# Antibody replacements against a Meiothermus VOC family protein

The target is a VOC family protein from an unclassified Meiothermus.

Target sequence, whose residues carry no prefix: MDRMQHIALRTNRFEASIAFYAEVLGLSDIRVNLETGHLWVNLAEGFVLRFDHVDEAPDPSALVYLGLELENFAAVDERFSRVSLHTSIERDLREEYRHKQGPYGFIVRDPNGYRIKVFKYNVPESSKLAT

Starting antibody Fv, with heavy (H:) and light (L:) chains each numbered sequentially: VH: EVKLVESGGGLVKLGGSLKLSCAASGFTINDYTMSWVRQTPEKRLELVAAIYPRSDATYYPDTVKGLFTISRDNAKNTLYLQMSRLKSEDTALYYCTRTSFNEDKEELEVYWGQGTSVTVSS VL: DIVLTQSTSSLSASLGDRVTITCRASQDTGVLLSWYQQRPDGTVKLLIYYTVFLASGVPSRFSGSGSGTDYSLTITNLEQEDIATYFCQQRRSFPRYTFGGGTKLEIK

This is the structural model for those sequences.
């Protein structure tokens, strides 16, 4: 079975991207190679988000968002609190999806303009009964 | 230029109280994470309090939670550390620090004051 | 808490030498490992952050390396002004940042 192993994006904000993914989002498995200009964000199941350092600002508009799924709703709330200490939340989805099916979470922009949707998918009991 | 100047240290008896001050200049303290870090006589460095930008959110390690209180006075641009029920292990040099990512320079900046000495005696 | 161990507490070297100071973490710190210099007069400044980045105004003879649990600060071409104590710090365990025990560098 084939699986997506990585995605590579451009950044002209290399150090700011490190600060965002490591400190703001609190992702723990971050690697940096200054000689190649690569930032590696290693996620679950061996998936890798890689940033390549370039001189020109990337155009983030083709990428609607990247979805970062957390363990549960409490983890989403804790991460929201952490992120809010450092930067603005573009969109808070938690109230909208507290009681209906969908992504309980929030959207934040990284320094390059890439959107990260931090979420846990809600499947409320009333939705289950409809099947 | 960024400057941090601590004051208010001194000799205090066991169980006593003391309030440290950190006068900040060259920046607005409400816009930055501010912290107190102490260095014990054994030269160990320990974070003892943090306060976050534009909020009342704070952090304390368990060793001082309920005993120390970090606060700021934005009108005076001054950070405080209120210490209560002081113990011998609270004897240390107390530093005021600012940590921030500078978006314009694309770099992490960390500033330390010169420290103010607290001695807790029996 | 993440415990940082600097196994060498004191180190002597000659002017012009190359020295390496190590820091071992009890858990992976990712990229969030910094190095600080504390001079004999007690002044502290940031040298290295995010494992490998040189702080502003720090000479290029300082460099950082490492990953996972093992990190190093390297100083080449030692100068008299490098007499100091060097501390590592991890910032992975927000908000519970911790420091290593320090390595005192003396010039013989």

All structures and binding effects here are computed from models, not measured.

## H:E103→F/L:V52→Y

What's the likely effect of H:E103→F/L:V52→Y? A predicted gain in binding.

In CDR-H3, H:E103 forms a salt bridge with the target's R13. Phenylalanine gives that up, but makes a backbone hydrogen bond to R13 and settles against A16, A19, F20, V24 and P111, a nonpolar patch that suits an aromatic ring. In CDR-L2, tyrosine keeps the valine's contact with L34 and also reaches V32. Either replacement could explain the gain, and the design with both becomes the parent sequence.

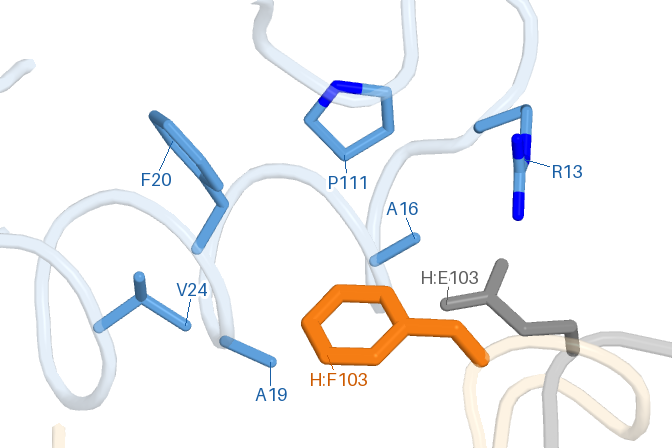
H:E103→F near R13, A16, A19, F20, V24 and P111, with the old side chain gray, the new one orange and target residues blue. These views use one predicted model apiece and draw its polar contacts as dashes; the description keeps to bonds found in a majority of the models.

## L:T29→N

Does L:T29→N compromise recognition of the target? No, predicted recognition is essentially unaffected.

Neither threonine nor asparagine makes lasting contact from this CDR-L1 position, which probably explains the tolerance. Some heavy-chain contacts with R13 and L85 fade without evident cost. The parent sequence keeps threonine.

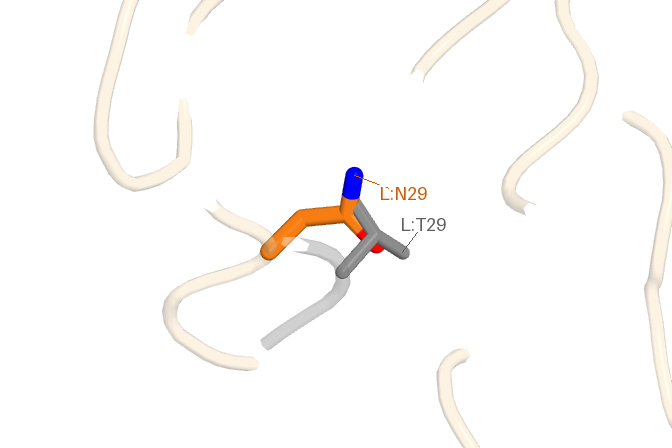
L:T29→N, with no target residue near enough to show.

## H:F101→Y/L:Y49→F

Is binding preserved, improved, or reduced following H:F101→Y/L:Y49→F? Reduced, the model predicts.

H:F101 in CDR-H3 lies against E15, A16 and A19 on a target helix. Tyrosine keeps these contacts and adds a hydrogen bond to E15, while framework residue L:Y49 loses its own bond to E15 along with its hydroxyl. The glutamate thus trades partners, and the contacts alone do not explain the loss. Neither replacement is kept.

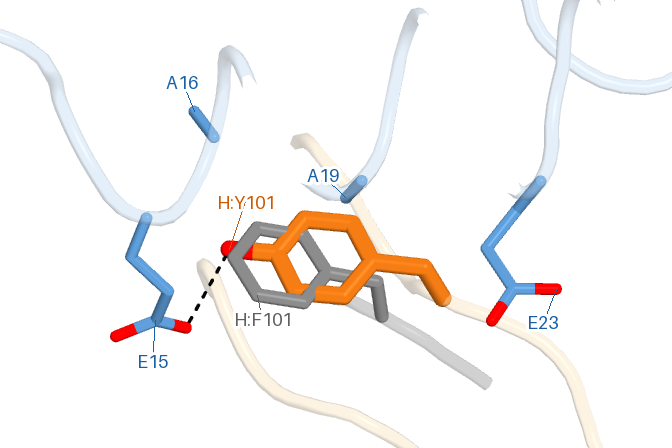
H:F101→Y beside E15, A16, A19 and E23.

## H:P53→A/H:E106→Q

What's the likely effect of H:P53→A/H:E106→Q? A loss in binding is expected.

H:P53 in CDR-H2 rests against L85, which the smaller alanine only grazes. In CDR-H3, neutral glutamine turns the salt bridge between H:E106 and R13 into an ordinary hydrogen bond. Less nonpolar contact, the missing charge pair, or both could be responsible. The parent sequence stands.

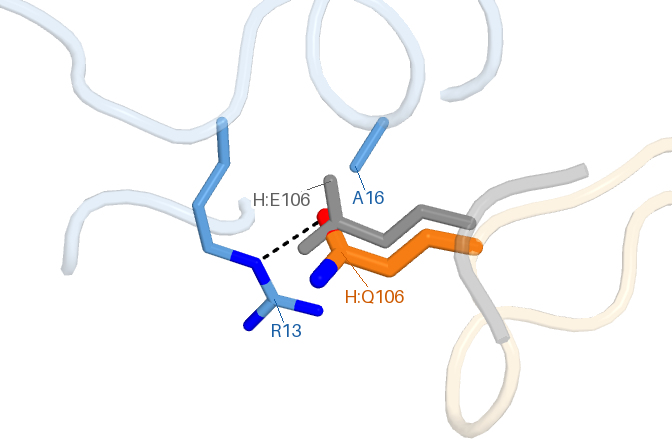
H:E106→Q beside R13 and A16.

## L:R92→G

Does L:R92→G compromise recognition? No, the prediction hardly changes.

L:R92 in CDR-L3 hydrogen-bonds to S28 and touches D29, but also sits near the positively charged R31. Glycine removes the favorable contacts and the repulsion together, so they may roughly cancel. Arginine stays in the parent sequence.

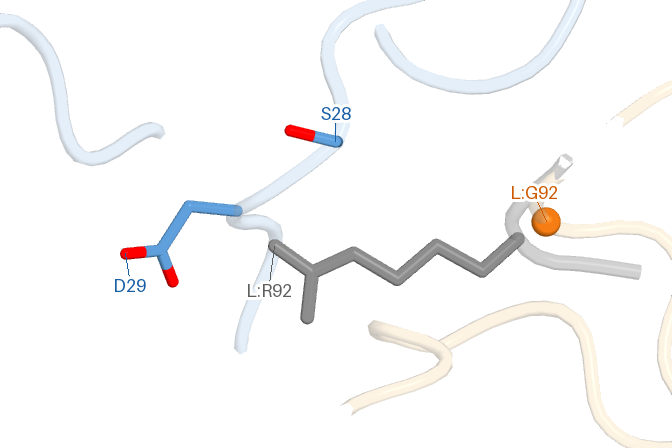
L:R92→G beside S28 and D29.

## H:F101→L/L:R91→E

Is binding preserved, improved, or reduced following H:F101→L/L:R91→E? Sharply reduced, according to the model.

Leucine lets go of E15 and A16, touching A19 and E23 instead. In CDR-L3, the salt bridge from L:R91 to E23 gives way to a pair of neighboring negative charges, and the antibody shifts on the target. Both repulsion and the loss of the ring are plausible causes. The design is set aside.

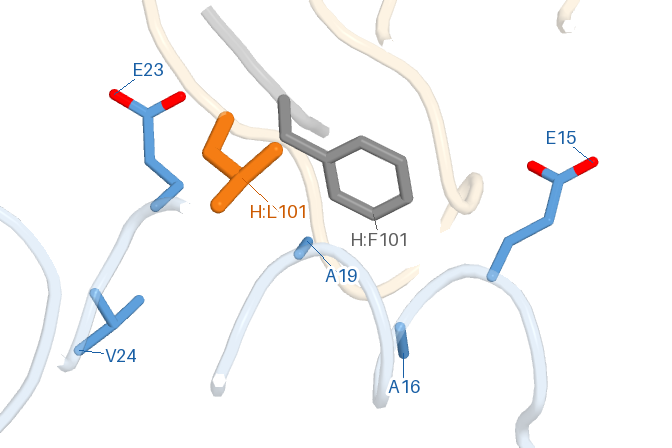
H:F101→L with E15, A16, A19, E23 and V24.

## L:Y50→W

What's the likely effect of L:Y50→W? A large predicted loss in binding.

L:Y50 in CDR-L2 covers I18 and A19 while hydrogen-bonding to E23. Tryptophan still covers the nonpolar pair, but loses E23 and leans toward E15, which neighboring L:Y49 no longer lies against. This single replacement suggests that the site needs tyrosine's size and hydroxyl placement more than extra aromatic surface. Tyrosine stays.

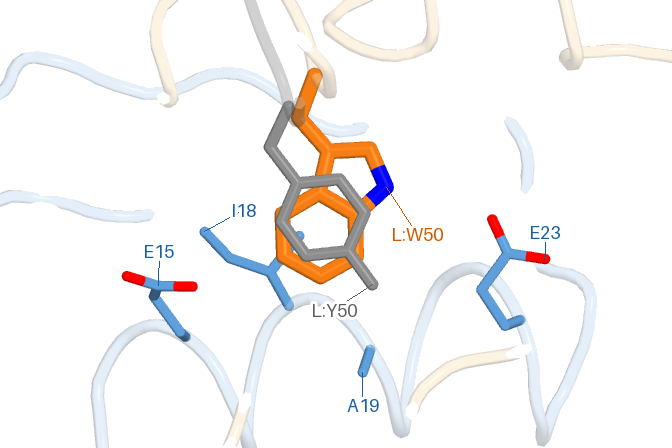
L:Y50→W with E15, I18, A19 and E23.

## L:Y49→F

Does L:Y49→F on its own compromise recognition? No, recognition is expected to stay about the same.

The ring still rests against E15, and the lost hydrogen bond appears dispensable. This points to H:F101→Y as the likelier problem in the earlier pair, although the two replacements may interact. The parent sequence is unchanged.

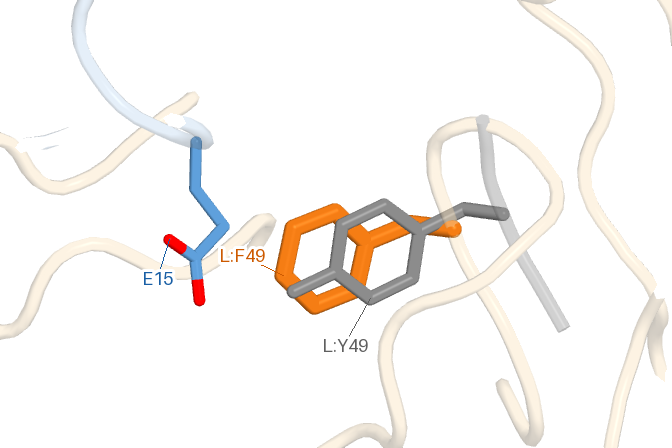
L:Y49→F beside E15.

## H:F101→I/L:G30→W

Is binding preserved, improved, or reduced following H:F101→I/L:G30→W? Greatly reduced in the prediction.

Like leucine, isoleucine leaves E15 and A16 for A19 and E23. In CDR-L1, glycine only skims the target, whereas tryptophan presses against S28, D29 and R31 and hydrogen-bonds to D29. These added contacts do not rescue the design. The missing H:F101 ring may be the cause, or tryptophan may strain a loop that relies on glycine's flexibility. Both replacements are dropped.

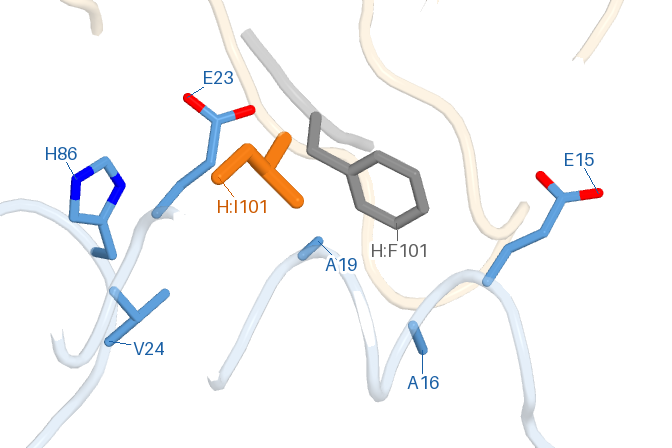
H:F101→I with E15, A16, A19, E23, V24 and H86.

## H:F103→D

What's the likely effect of H:F103→D? The model predicts weaker binding.

Aspartate restores a salt bridge to R13, like the starting glutamate, but abandons A16, A19, F20, V24 and P111. With only this position changed, we can infer that covering the nonpolar patch is worth more than the charge pair. Phenylalanine remains.

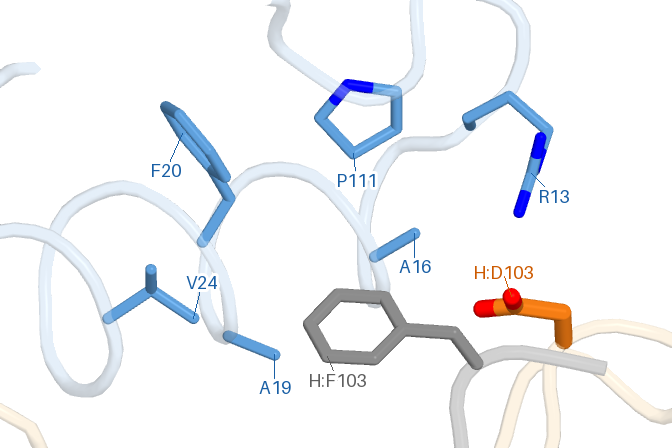
H:F103→D with R13, A16, A19, F20, V24 and P111.

## H:R54→K

Does H:R54→K compromise recognition? No, computed recognition is much the same.

H:R54 in CDR-H2 hydrogen-bonds to the backbone of L85, while lysine finds no stable partner. That bond also comes and goes when other positions change, so it probably contributes little. The parent sequence keeps arginine.

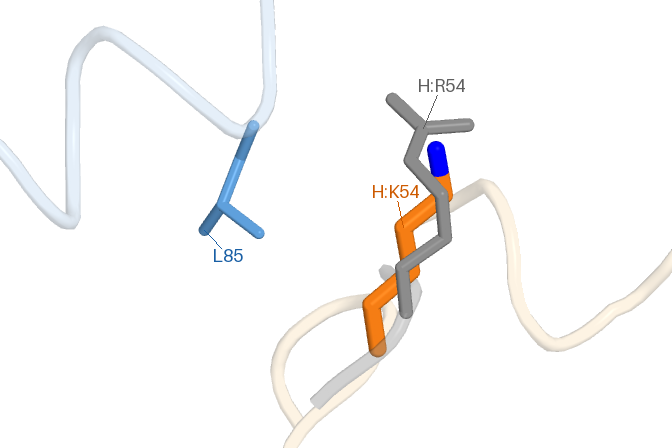
H:R54→K near L85.

## H:F101→L/L:L32→Y

Is binding preserved, improved, or reduced following H:F101→L/L:L32→Y? Predicted binding is greatly reduced.

Leucine at H:101 again loses E15 and A16, and nearby H:F103 also slips off A16. In CDR-L1, tyrosine keeps the contacts of L:L32 with A22 and S28, adds I30, and hydrogen-bonds to the L27 backbone. An aliphatic residue at H:101 recurs in large losses, which casts suspicion on it, though it always has a companion replacement. Neither change is adopted.

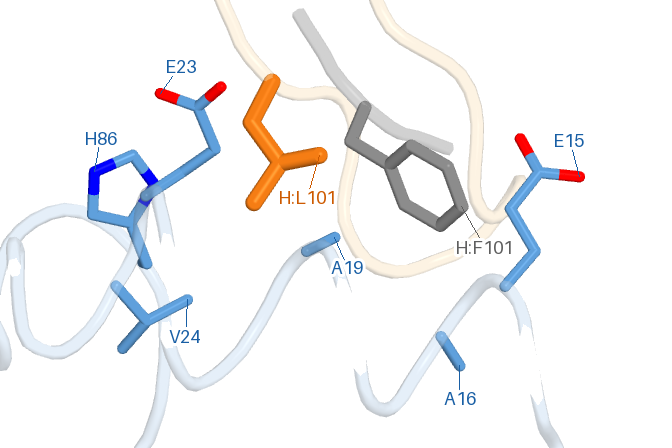
H:F101→L with E15, A16, A19, E23, V24 and H86.

## L:L32→F

What's the likely effect of L:L32→F? Stronger binding is predicted.

Phenylalanine holds A22 and S28 and extends to I30, and L:R92 gains a hydrogen bond to the S28 backbone. The ring probably fills the space between the target's helix and strand better than leucine does. Tyrosine reaches the same residues, so its ring is an unlikely cause of the previous loss, though its hydroxyl is not tested separately. This design becomes the parent sequence.

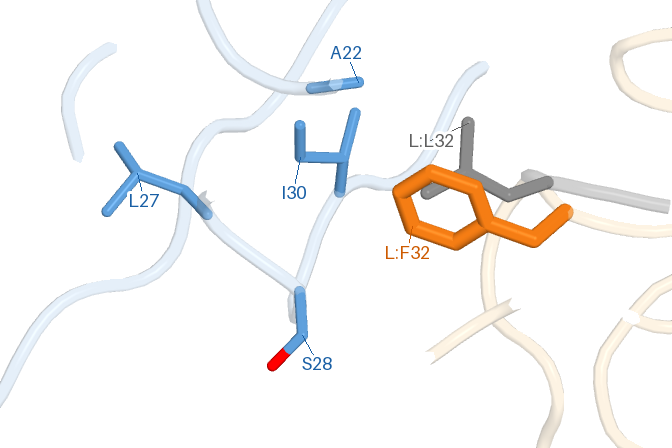
L:L32→F with A22, L27, S28 and I30.

## H:E106→Y/L:D28→S

Does H:E106→Y/L:D28→S compromise recognition? Yes, the model expects recognition to suffer.

Tyrosine at H:106 still touches A16, but offers R13 a hydrogen bond in place of a salt bridge. In CDR-L1, serine gives up the salt bridge from L:D28 to R31 and scarcely reaches that arginine. Meanwhile, H:F101 and H:F103 both lose A16. Lost charge pairing or a displaced CDR-H3 could account for the result, and the parent sequence stands.

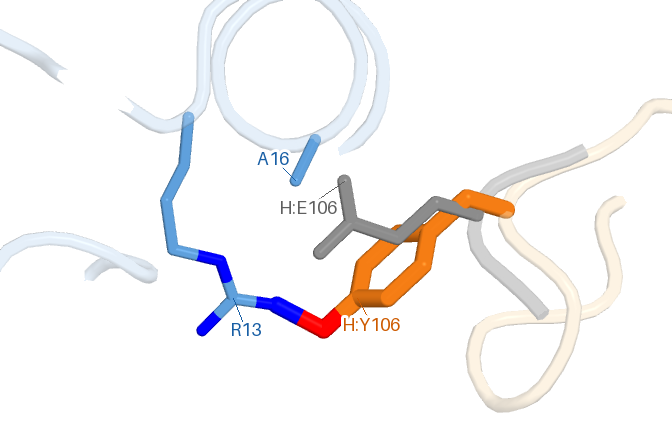
H:E106→Y beside R13 and A16.

## L:Y49→Q/L:R91→K

Is binding preserved, improved, or reduced following L:Y49→Q/L:R91→K? Modelled binding is sharply reduced.

Glutamine keeps the hydrogen bond to E15, and lysine keeps the salt bridge to E23, so these contacts do not explain the drop. Since phenylalanine is tolerated at L:49, the ring may be what matters there, but lysine's different shape could also contribute. Both replacements are discarded.

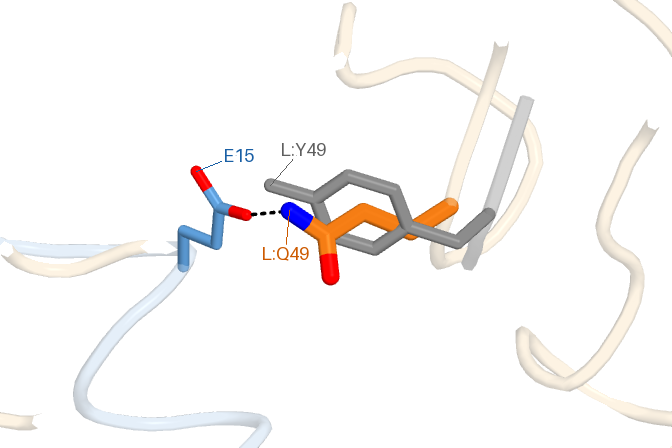
L:Y49→Q beside E15.

## H:E106→Y/L:R91→T

What's the likely effect of H:E106→Y/L:R91→T? A predicted loss in binding.

Tyrosine again replaces the salt bridge to R13 with a hydrogen bond, and both CDR-H3 phenylalanines again lose A16, perhaps through crowding. The short threonine loses E23 altogether. Either change could hurt, yet the loss is milder than in the design with lysine at L:91, so the E23 salt bridge alone cannot explain these outcomes. The parent sequence is retained.

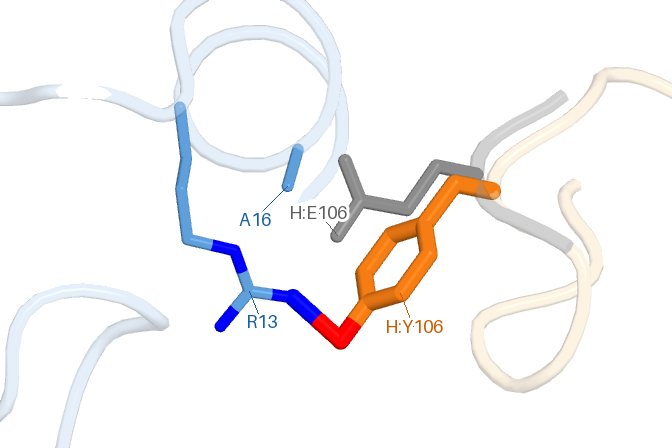
H:E106→Y with R13 and A16.

## H:R54→L/L:Y50→W

Does H:R54→L/L:Y50→W compromise recognition? Yes, severely, in the prediction.

Leucine at H:54 keeps the arginine's contact with L85 and adds S81. Tryptophan at L:50 once more loses the hydrogen bond to E23 and moves toward E15. Because L:Y50→W alone gives a large predicted loss, it is the probable cause, and leucine's own effect remains unknown. Neither is kept.

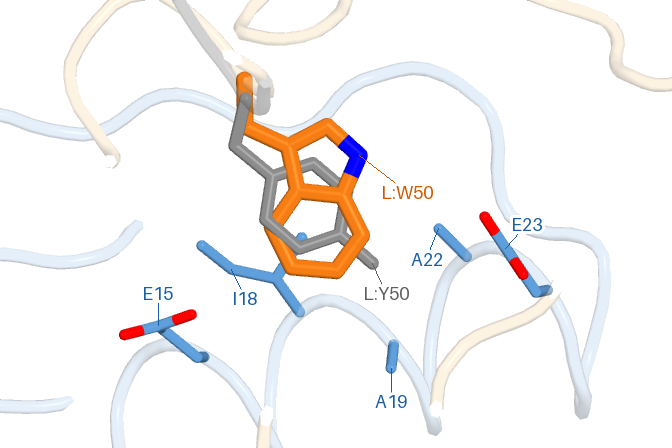
L:Y50→W with E15, I18, A19, A22 and E23.

## What this target wants from a binder

The best design combines H:E103→F, L:V52→Y and L:L32→F. It is predicted to bind far better than the start, with a confidently modelled interface.

Its sequence: VH: EVKLVESGGGLVKLGGSLKLSCAASGFTINDYTMSWVRQTPEKRLELVAAIYPRSDATYYPDTVKGLFTISRDNAKNTLYLQMSRLKSEDTALYYCTRTSFNFDKEELEVYWGQGTSVTVSS VL: DIVLTQSTSSLSASLGDRVTITCRASQDTGVFLSWYQQRPDGTVKLLIYYTYFLASGVPSRFSGSGSGTDYSLTITNLEQEDIATYFCQQRRSFPRYTFGGGTKLEIK

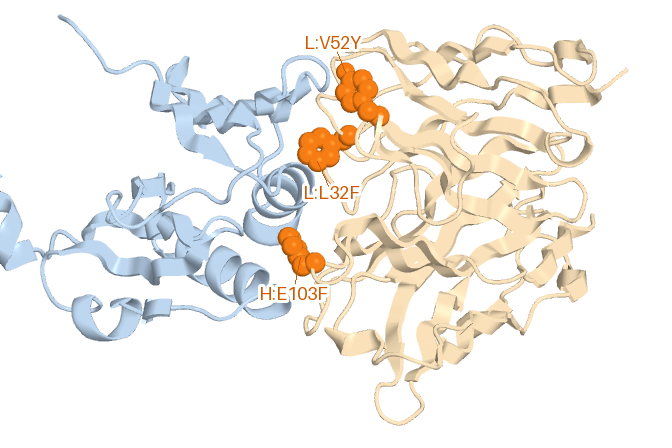
The final complex, with the target pale blue, the antibody pale orange and side chains that differ from the start as orange spheres.

The predictions favor well-fitted aromatic rings along the target helix from E15 to V24 and the adjacent strand. The clearest cases are phenylalanine at H:103 over A16, A19, F20 and V24, phenylalanine at L:32 between A22 and I30, and tyrosine at L:50 covering I18 and A19 while bonding to E23. Paired replacements also support phenylalanine at H:101, a tyrosine or phenylalanine ring at L:49 against E15, and tyrosine at L:52 beside V32 and L34.

Around these rings, the predictions favor keeping H:E106 opposite R13, L:D28 opposite R31, L:R91 opposite E23 and H:P53 against L85, although none is tested alone. L:29, L:92 and H:54 each tolerate a replacement with little predicted change.

They argue against an acid at H:103 and tryptophan at L:50 and, less directly, against aliphatic residues at H:101, bulk at L:30 or H:106, and a negative charge facing E23. In these models, an added hydrogen bond or salt bridge is a poor trade for a ring that fits.